Engineer: The target is the flagellar protein FlbD from Alicyclobacillaceae: MLLLTRLNGTDVWLNPYLMEAVEGTPDTVVTLNNGHKYVVRQTPEELEQLVKSYFRETGLCRRSEGEKDCPDRCGSCGP

The starting antibody Fv, numbered sequentially along each chain, is: VH: EVKLEESGGGLVQPGGSMKLSCAASGFKDVFAFADWVRQSPEKGLEWVAEIFKFRSLEAIHYAESVKGRFTVSRDDSKSSVYLQMNSLRAEDTGIYYCSGGNYDYWGQGTLVTVSA VL: QVVLTQSPGIMSASPGEKVTITCSASSSVSYMYWFQQKPGTSPKLWIYSTSNLASGVPARFRGSGSGTSYSLTISRMEAEDAATYYCQQVSSTSYTFGGGTKLEIK

Co-folded model of the target and the binder:
């Protein structure tokens, strides 16, 4: 899970694999693959670094060809 | 089965240019992480560059030794990443590997020789 | 930039021996990657995030460490384990490899 900060200063924990889009004009809006949106204080550039570091630290989770499930440590996979 | 294949290596004079390609098959998201890593007898393994793309997030970073001379790029329609190398120096000589999936997959390597 | 120093540079081990290869960082890093490479082949990810074995890696391998001191251990050496092992730190935007440890079978 990735710790982000809402615009009002409260914490939100998001699964990076569920993050579909990040837009910054001027506020940063994170859209999940279920359509939910979060406005966060991190810039798009900060999110890039946080998500990348998360994946390198935890190992990339994906379905291999023929695999049905994501590794348990991930909870979910990207497409 | 995921496969990566580098191409474009060869002999080039100092100051010259060369473009390496890496094509992927078997997994469309393998290049969410793509890294170029080179190897020489003198320096062993040396990370060269990354190109990261995850949904709308993108990042490109370079080793200090190649900044300003090398450019990474991608073409998702061809499932390929590229390394454009300019102003080549003798110390750029080595086997260049393309790696994807946060180092889970590697190509066979392509030899780049920079010699007068 | 973080410098990784591997020790030893070269070592030999008999079948069944315990093998330990170390990687020292010039400043603290959060985790370590390890790669195995045999002559004429590409590197393979062997251990990621300090202690997680990559797919297909035998259970006799173990990674450990924190801060500036990391290690790769083989509980019982086998002939197929003869290779060069590299550590790599990936906790910044400039990644570095150690110089490698060549492990030979006696």
């Amino acid at each position: 899970m990735l710790l982000l900060t809402r615009l009002n200063g409260t914490d939100v924990w998001l699964n990076p694999y569920l993050m579909e889009a990040v837009e910054g004009t001027p506020d940063t809006v994170v859209t999940l693959n279920n359509g939910h949106k979060y406005v966060v204080r991190q810039t798009p550039e900060e999110l890039e670094q946080l998500v990348k570091s998360y994946f390198r630290e935890t190992g990339l989770c994906r379905r291999s060809e023929g695999e049905k499930d994501c590794p348990d440590r991930c909870g979910s996979c990207g497409p | 089965e995921v496969k990566l294949e580098e191409s474009g290596g060869g002999l080039v004079q100092p100051g010259g240019s060369m473009k390496l390609s890496c094509a992927a098959s078997g997994f469309k998201d393998v290049f969410a992480f793509a890294d170029w890593v080179r190897q020489s007898p003198e320096k062993g393994l040396e990370w060269v560059a990354e190109i990261f793309k995850f949904r709308s997030l993108e990042a490109i970073h370079y080793a200090e030794s190649v900044k300003g001379r090398f450019t990474v790029s991608r073409d998702d329609s061809k499932s390929s990443v590229y390394l454009q190398m300019n102003s080549l120096r003798a110390e750029d000589t080595g086997i260049y590997y393309c790696s994807g999936g946060n180092y889970d997959y590697w190509g066979q390597g392509t030899l780049v020789t920079v010699s007068a | 930039q973080v410098v990784l120093t591997q020790s030893p540079g070269i070592m030999s081990a008999s079948p069944g021996e315990k093998v330990t290869i170390t990687c020292s960082a010039s400043s603290s890093v959060s985790y370590m990657y390890w790669f195995q490479q045999k002559p004429g082949t590409s590197p393979k990810l062997w251990i990621y995030s300090t202690s997680n074995l990559a797919s297909g890696v035998p259970a006799r391998f173990r990674g450990s460490g924190s801060g500036t001191s990391y290690s790769l251990t083989i509980s019982r050496m086998e002939a197929e384990d003869a290779a060069t092992y590299y550590c790599q730190q990936v906790s910044s935007t400039s990644y570095t490899f150690g110089g490698g440890t060549k492990l030979e079978i006696k």

Analyst: Every structure here is modeled, so each effect on binding is a prediction rather than a measurement.

Engineer: What do heavy p.Phe27Gln and p.Asp35Trp do?

Analyst: This design underperforms the starting template in silico. Heavy Asp35 forms a salt bridge with target Arg56, which tryptophan cannot replace, and heavy Glu50 loses its bridge to that arginine too. Heavy Gln27 only grazes target Arg62 and Arg63, where phenylalanine has no steady contact. The lost charge pairing is the likelier cause.

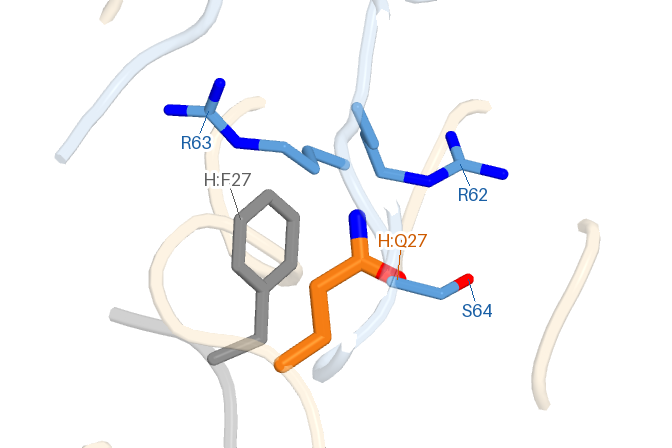
Heavy p.Phe27Gln near target Arg62 and Arg63, with the old side chain gray, the new one orange and target residues blue. Dashes in these pictures mark polar contacts in a single prediction; only those that persist from model to model count as bonds in the text.

Engineer: How about heavy p.Ser56Val and p.Leu57Phe?

Analyst: The pair outperforms the template in silico, and both carry forward. Heavy Phe57 keeps leucine's contacts with target Val22, Leu47, Glu48 and Val51 and adds Met19, probably filling this largely hydrophobic patch better. Heavy Val56 trades serine's hydrogen bond to the target Val22 backbone for packing against Glu20 and Ala21. Either substitution could supply the gain.

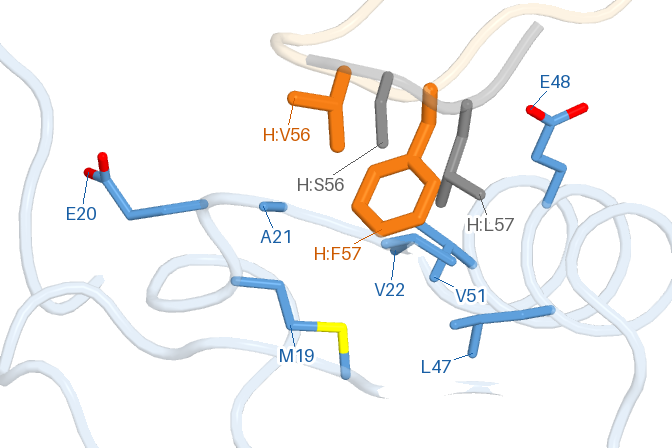
Heavy p.Leu57Phe and p.Ser56Val with target Met19, Ala21, Val22 and Leu47.

Engineer: And heavy p.Asp35Trp with p.Arg55Leu?

Analyst: It underperforms badly in silico, with no reliable placement on FlbD. The substitutions remove the acid paired with target Arg56 and the arginine that hydrogen-bonds to the target Tyr17 backbone. Losing both polar anchors may explain the drop.

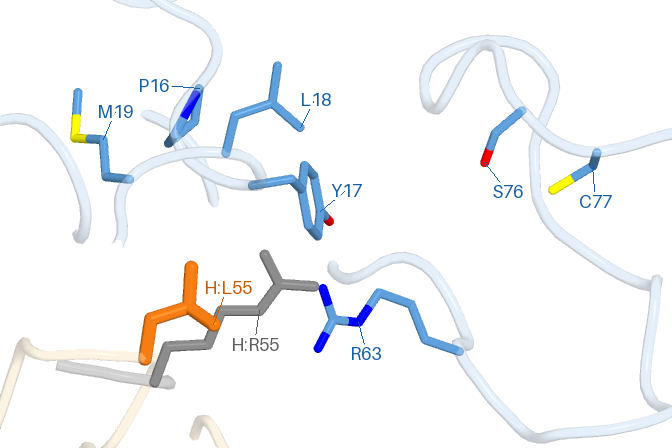
Heavy p.Arg55Leu with target Pro16, Tyr17 and Met19.

Engineer: What happens with heavy p.Val56Asn and p.Asn102Gln?

Analyst: In silico, this underperforms by a wide margin, and its binding mode is uncertain. In the template, heavy Val56 rests against target Glu20 and Ala21, while heavy Asn102 packs against and hydrogen-bonds to target Arg56. Glutamine's extra methylene could misplace the amide, and asparagine may replace valine's packing poorly.

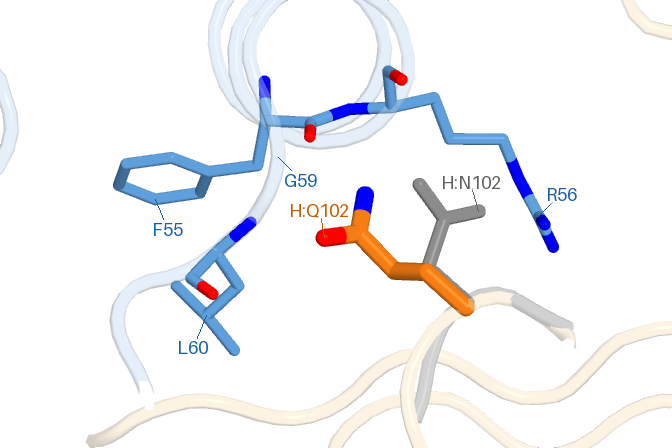
Heavy p.Asn102Gln, overlaid on the template's pose, near target Phe55 and Arg56.

Engineer: What about heavy p.Ala32Asp with light p.Ser92Asp?

Analyst: That design underperforms in silico. Heavy Ala32 brushes target Leu60, and light Ser92 skims target Gln49, Lys52 and Ser53, whereas neither aspartate holds a contact. Heavy Phe54 also loses its packing against target Leu60. A charge beside that leucine is plausibly unfavorable.

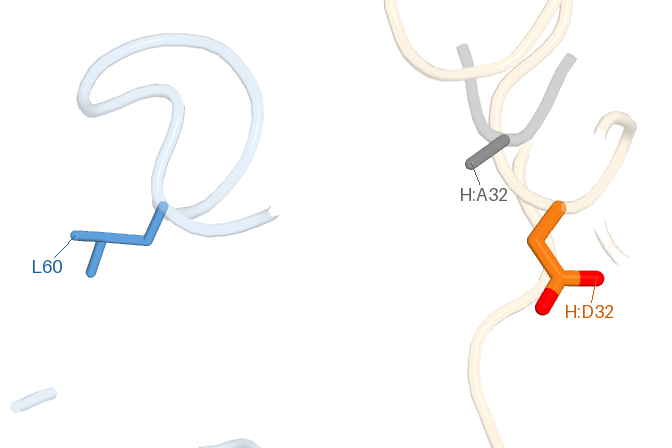
Heavy p.Ala32Asp near target Leu60.

Engineer: How do heavy p.Phe57Asp and light p.Ser49Pro fare?

Analyst: They underperform severely in silico, leaving no dependable model of the complex. Aspartate would put a charge into the hydrophobic patch that heavy Phe57 occupies, close to the acidic target Glu48. Proline lacks light Ser49's ability to donate a hydrogen bond to the target Glu57 backbone. Both could hurt.

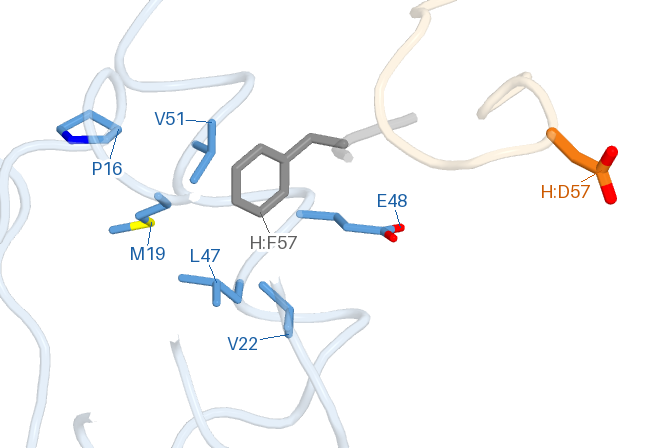
Heavy p.Phe57Asp, overlaid on the template's pose, among target Met19, Val22, Leu47 and Glu48.

Engineer: And heavy p.Phe33Arg with light p.Tyr95Arg?

Analyst: The design greatly underperforms in silico, and its new contacts cannot be trusted. In the template, heavy Phe33 lies against target Lys52, Phe55, Arg56 and Leu60, and light Tyr95 hydrogen-bonds to target Lys52. Arginines here probably sacrifice aromatic packing and repel an already positive surface.

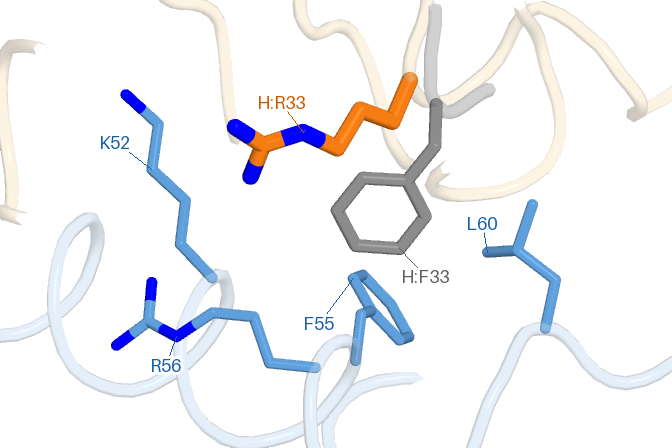
Heavy p.Phe33Arg with target Lys52, Phe55, Arg56 and Leu60.

Engineer: What comes of heavy p.Glu58Ser and p.Gly101Phe?

Analyst: This one outperforms in silico and becomes the template. Where glycine hardly reaches target Arg62, heavy Phe101 packs against target Leu60, Cys61 and Arg62. Heavy Ser58 makes a backbone hydrogen bond to target Glu48, which the old glutamate only grazes. Added packing and relief from neighboring negative charges may both contribute.

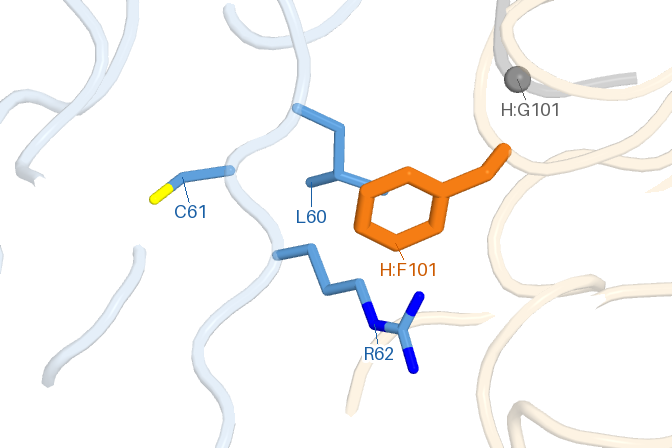
Heavy p.Gly101Phe with target Leu60, Cys61 and Arg62.

Engineer: What about heavy p.Ser58Ile with p.Phe101Gly?

Analyst: Together they underperform in silico. Returning to glycine gives up the packing along target Leu60 to Arg62, and heavy Ile58 loses the hydrogen bond to target Glu48. That suggests these contacts matter, without separating their contributions.

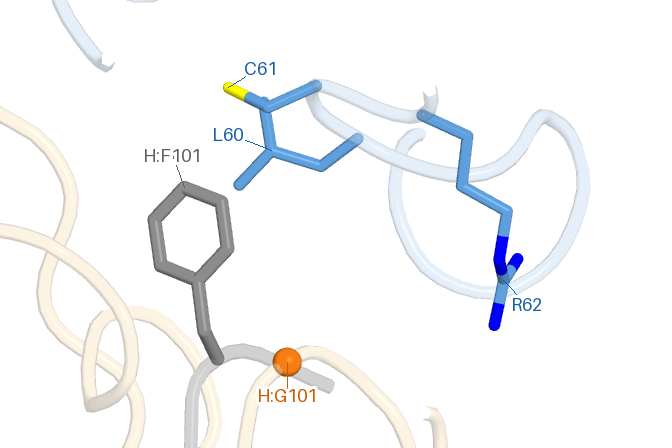
Heavy p.Phe101Gly with target Leu60, Cys61 and Arg62.

Engineer: How does heavy p.Phe57Leu do with light p.Tyr31Asn?

Analyst: It underperforms sharply in silico. Heavy Leu57 retains target Val22, Glu48 and Val51 but misses Met19 and Leu47. Light Tyr31 lies against target Arg56 and Glu57, while asparagine scarcely reaches Glu57. Both smaller side chains seem to leave useful surface uncovered.

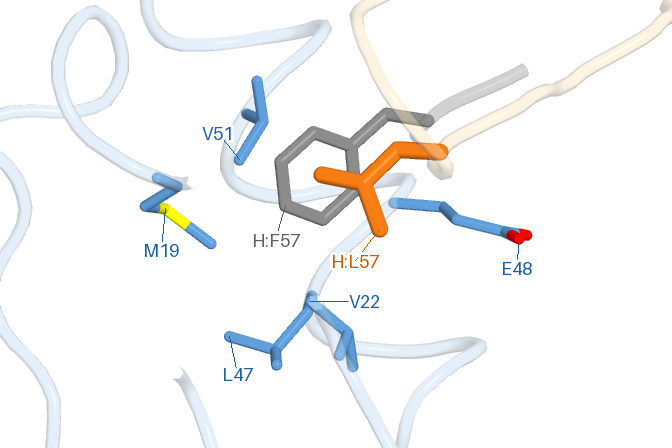
Heavy p.Phe57Leu among target Met19, Val22, Leu47 and Val51.

Engineer: And heavy p.Phe52Tyr with p.Phe54Trp?

Analyst: In silico, the pair underperforms. Heavy Tyr52 keeps target Lys52 but exchanges Val51 and Phe55 for Glu48. Heavy Trp54 keeps target Tyr17 and Phe55 and adds Leu60. The hydroxyl may draw the ring away from hydrophobic partners, though these mixed contacts do not settle the cause.

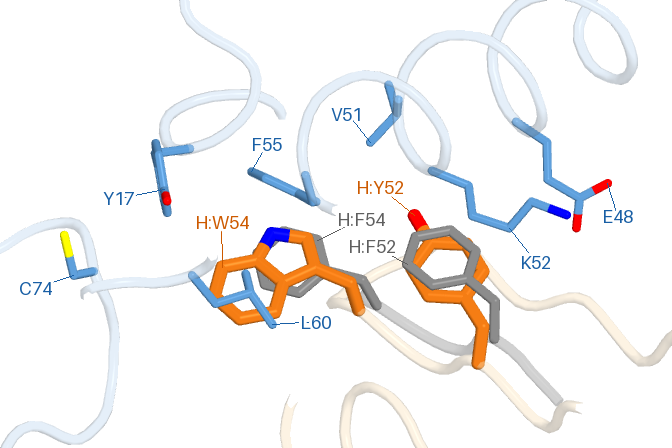
Heavy p.Phe54Trp and p.Phe52Tyr with target Tyr17, Glu48, Lys52 and Phe55.

Engineer: What do light p.Tyr31Trp and p.Tyr95Arg give?

Analyst: A design that underperforms by a long way in silico. Light Trp31 keeps tyrosine's contact with target Glu57 but loses Arg56. Light Tyr95 only brushes target Lys52 and Arg56 in this template, whereas arginine presses its positive charge against Arg56. Repulsion is a likely contributor.

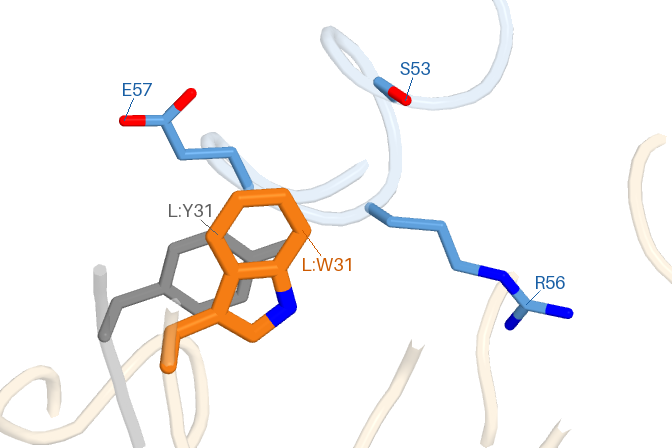
Light p.Tyr31Trp with target Ser53, Arg56 and Glu57.

Engineer: How about heavy p.Phe27Trp and p.Glu50Arg?

Analyst: They underperform drastically in silico, and no convincing bound arrangement emerges. Heavy Glu50 forms salt bridges with target Lys52 and Arg56, so reversing its charge probably turns attraction into repulsion. Heavy Phe27 packs against target Arg62 in this template, and the effect of enlarging it remains unclear.

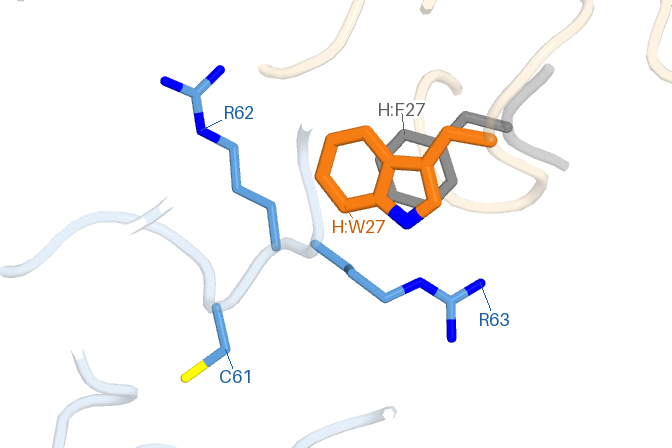
Heavy p.Phe27Trp with target Cys61, Arg62 and Arg63.

Engineer: And heavy p.Phe57Leu with p.Ser58Lys?

Analyst: This combination greatly underperforms in silico. Heavy Leu57 again misses target Met19 and Leu47. Heavy Lys58 loses the backbone hydrogen bond to target Glu48 and forms no salt bridge despite the opposite charge. Two large drops now implicate leucine, although each includes another substitution.

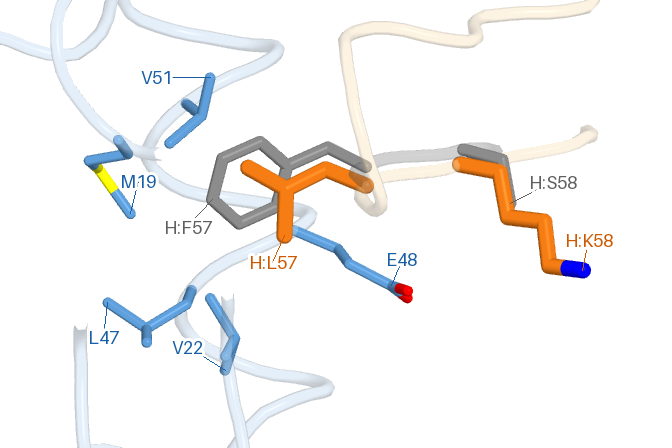
Heavy p.Phe57Leu and p.Ser58Lys with target Met19, Leu47 and Glu48.

Engineer: What happens with heavy p.Ala32Val and light p.Thr93Asn?

Analyst: The design outperforms the template in silico, so both are kept. Heavy Val32 packs against target Leu60, which alanine only brushes. Light Asn93 hydrogen-bonds to target Gln49 and Lys52, where threonine has no stable contact. Elsewhere, heavy Arg55 regains its bond to the target Met19 backbone, while a few packing contacts shift. Both substitutions appear to suit their neighbors, and neither can take sole credit.

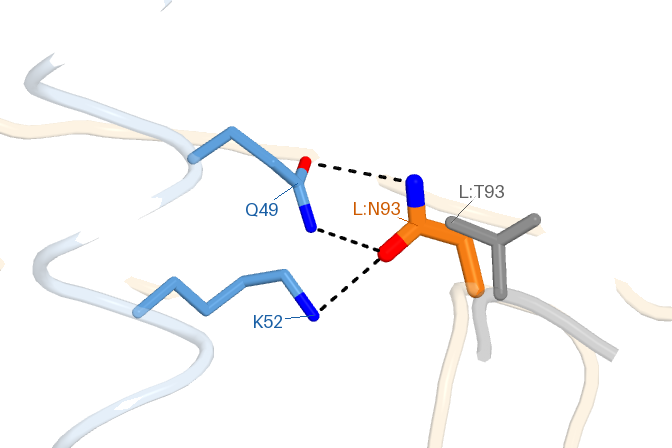
Light p.Thr93Asn with target Gln49 and Lys52.

Engineer: Which design is best overall?

Analyst: The one combining heavy p.Ala32Val, p.Ser56Val, p.Leu57Phe, p.Glu58Ser and p.Gly101Phe with light p.Thr93Asn. It far outperforms the start in silico, and its predicted interface is confident. Its sequence is: VH: EVKLEESGGGLVQPGGSMKLSCAASGFKDVFVFADWVRQSPEKGLEWVAEIFKFRVFSAIHYAESVKGRFTVSRDDSKSSVYLQMNSLRAEDTGIYYCSGFNYDYWGQGTLVTVSA VL: QVVLTQSPGIMSASPGEKVTITCSASSSVSYMYWFQQKPGTSPKLWIYSTSNLASGVPARFRGSGSGTSYSLTISRMEAEDAATYYCQQVSSNSYTFGGGTKLEIK

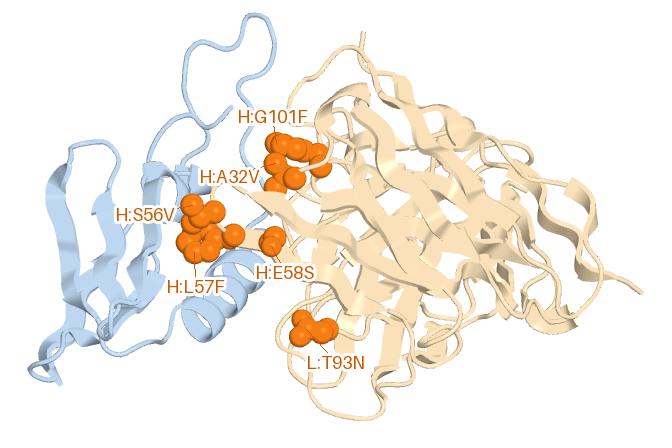
The whole final complex, with the target pale blue, the binder pale orange and side chains that differ from the start as orange spheres.

Engineer: What does FlbD want from a binder?

Analyst: The predictions favor acids at heavy positions 35 and 50, facing the helix that carries target Lys52 and Arg56, with aromatic packing from heavy Phe33, Phe52 and Phe54 and light Tyr31. They also favor nonpolar cover on two patches: heavy Phe57 against target Met19, Val22, Leu47 and Val51, and heavy Val32 and Phe101 around target Leu60. Hydrogen bonds from heavy Arg55, Ser58 and Asn102 and light Ser49 and Asn93 round out the site.

They disfavor positive charges facing target Lys52 and Arg56, acids on the hydrophobic patches, and shrinking well-packed rings. Designs that enlarge existing rings also fare worse. Because every design changes two positions, each individual preference remains an inference.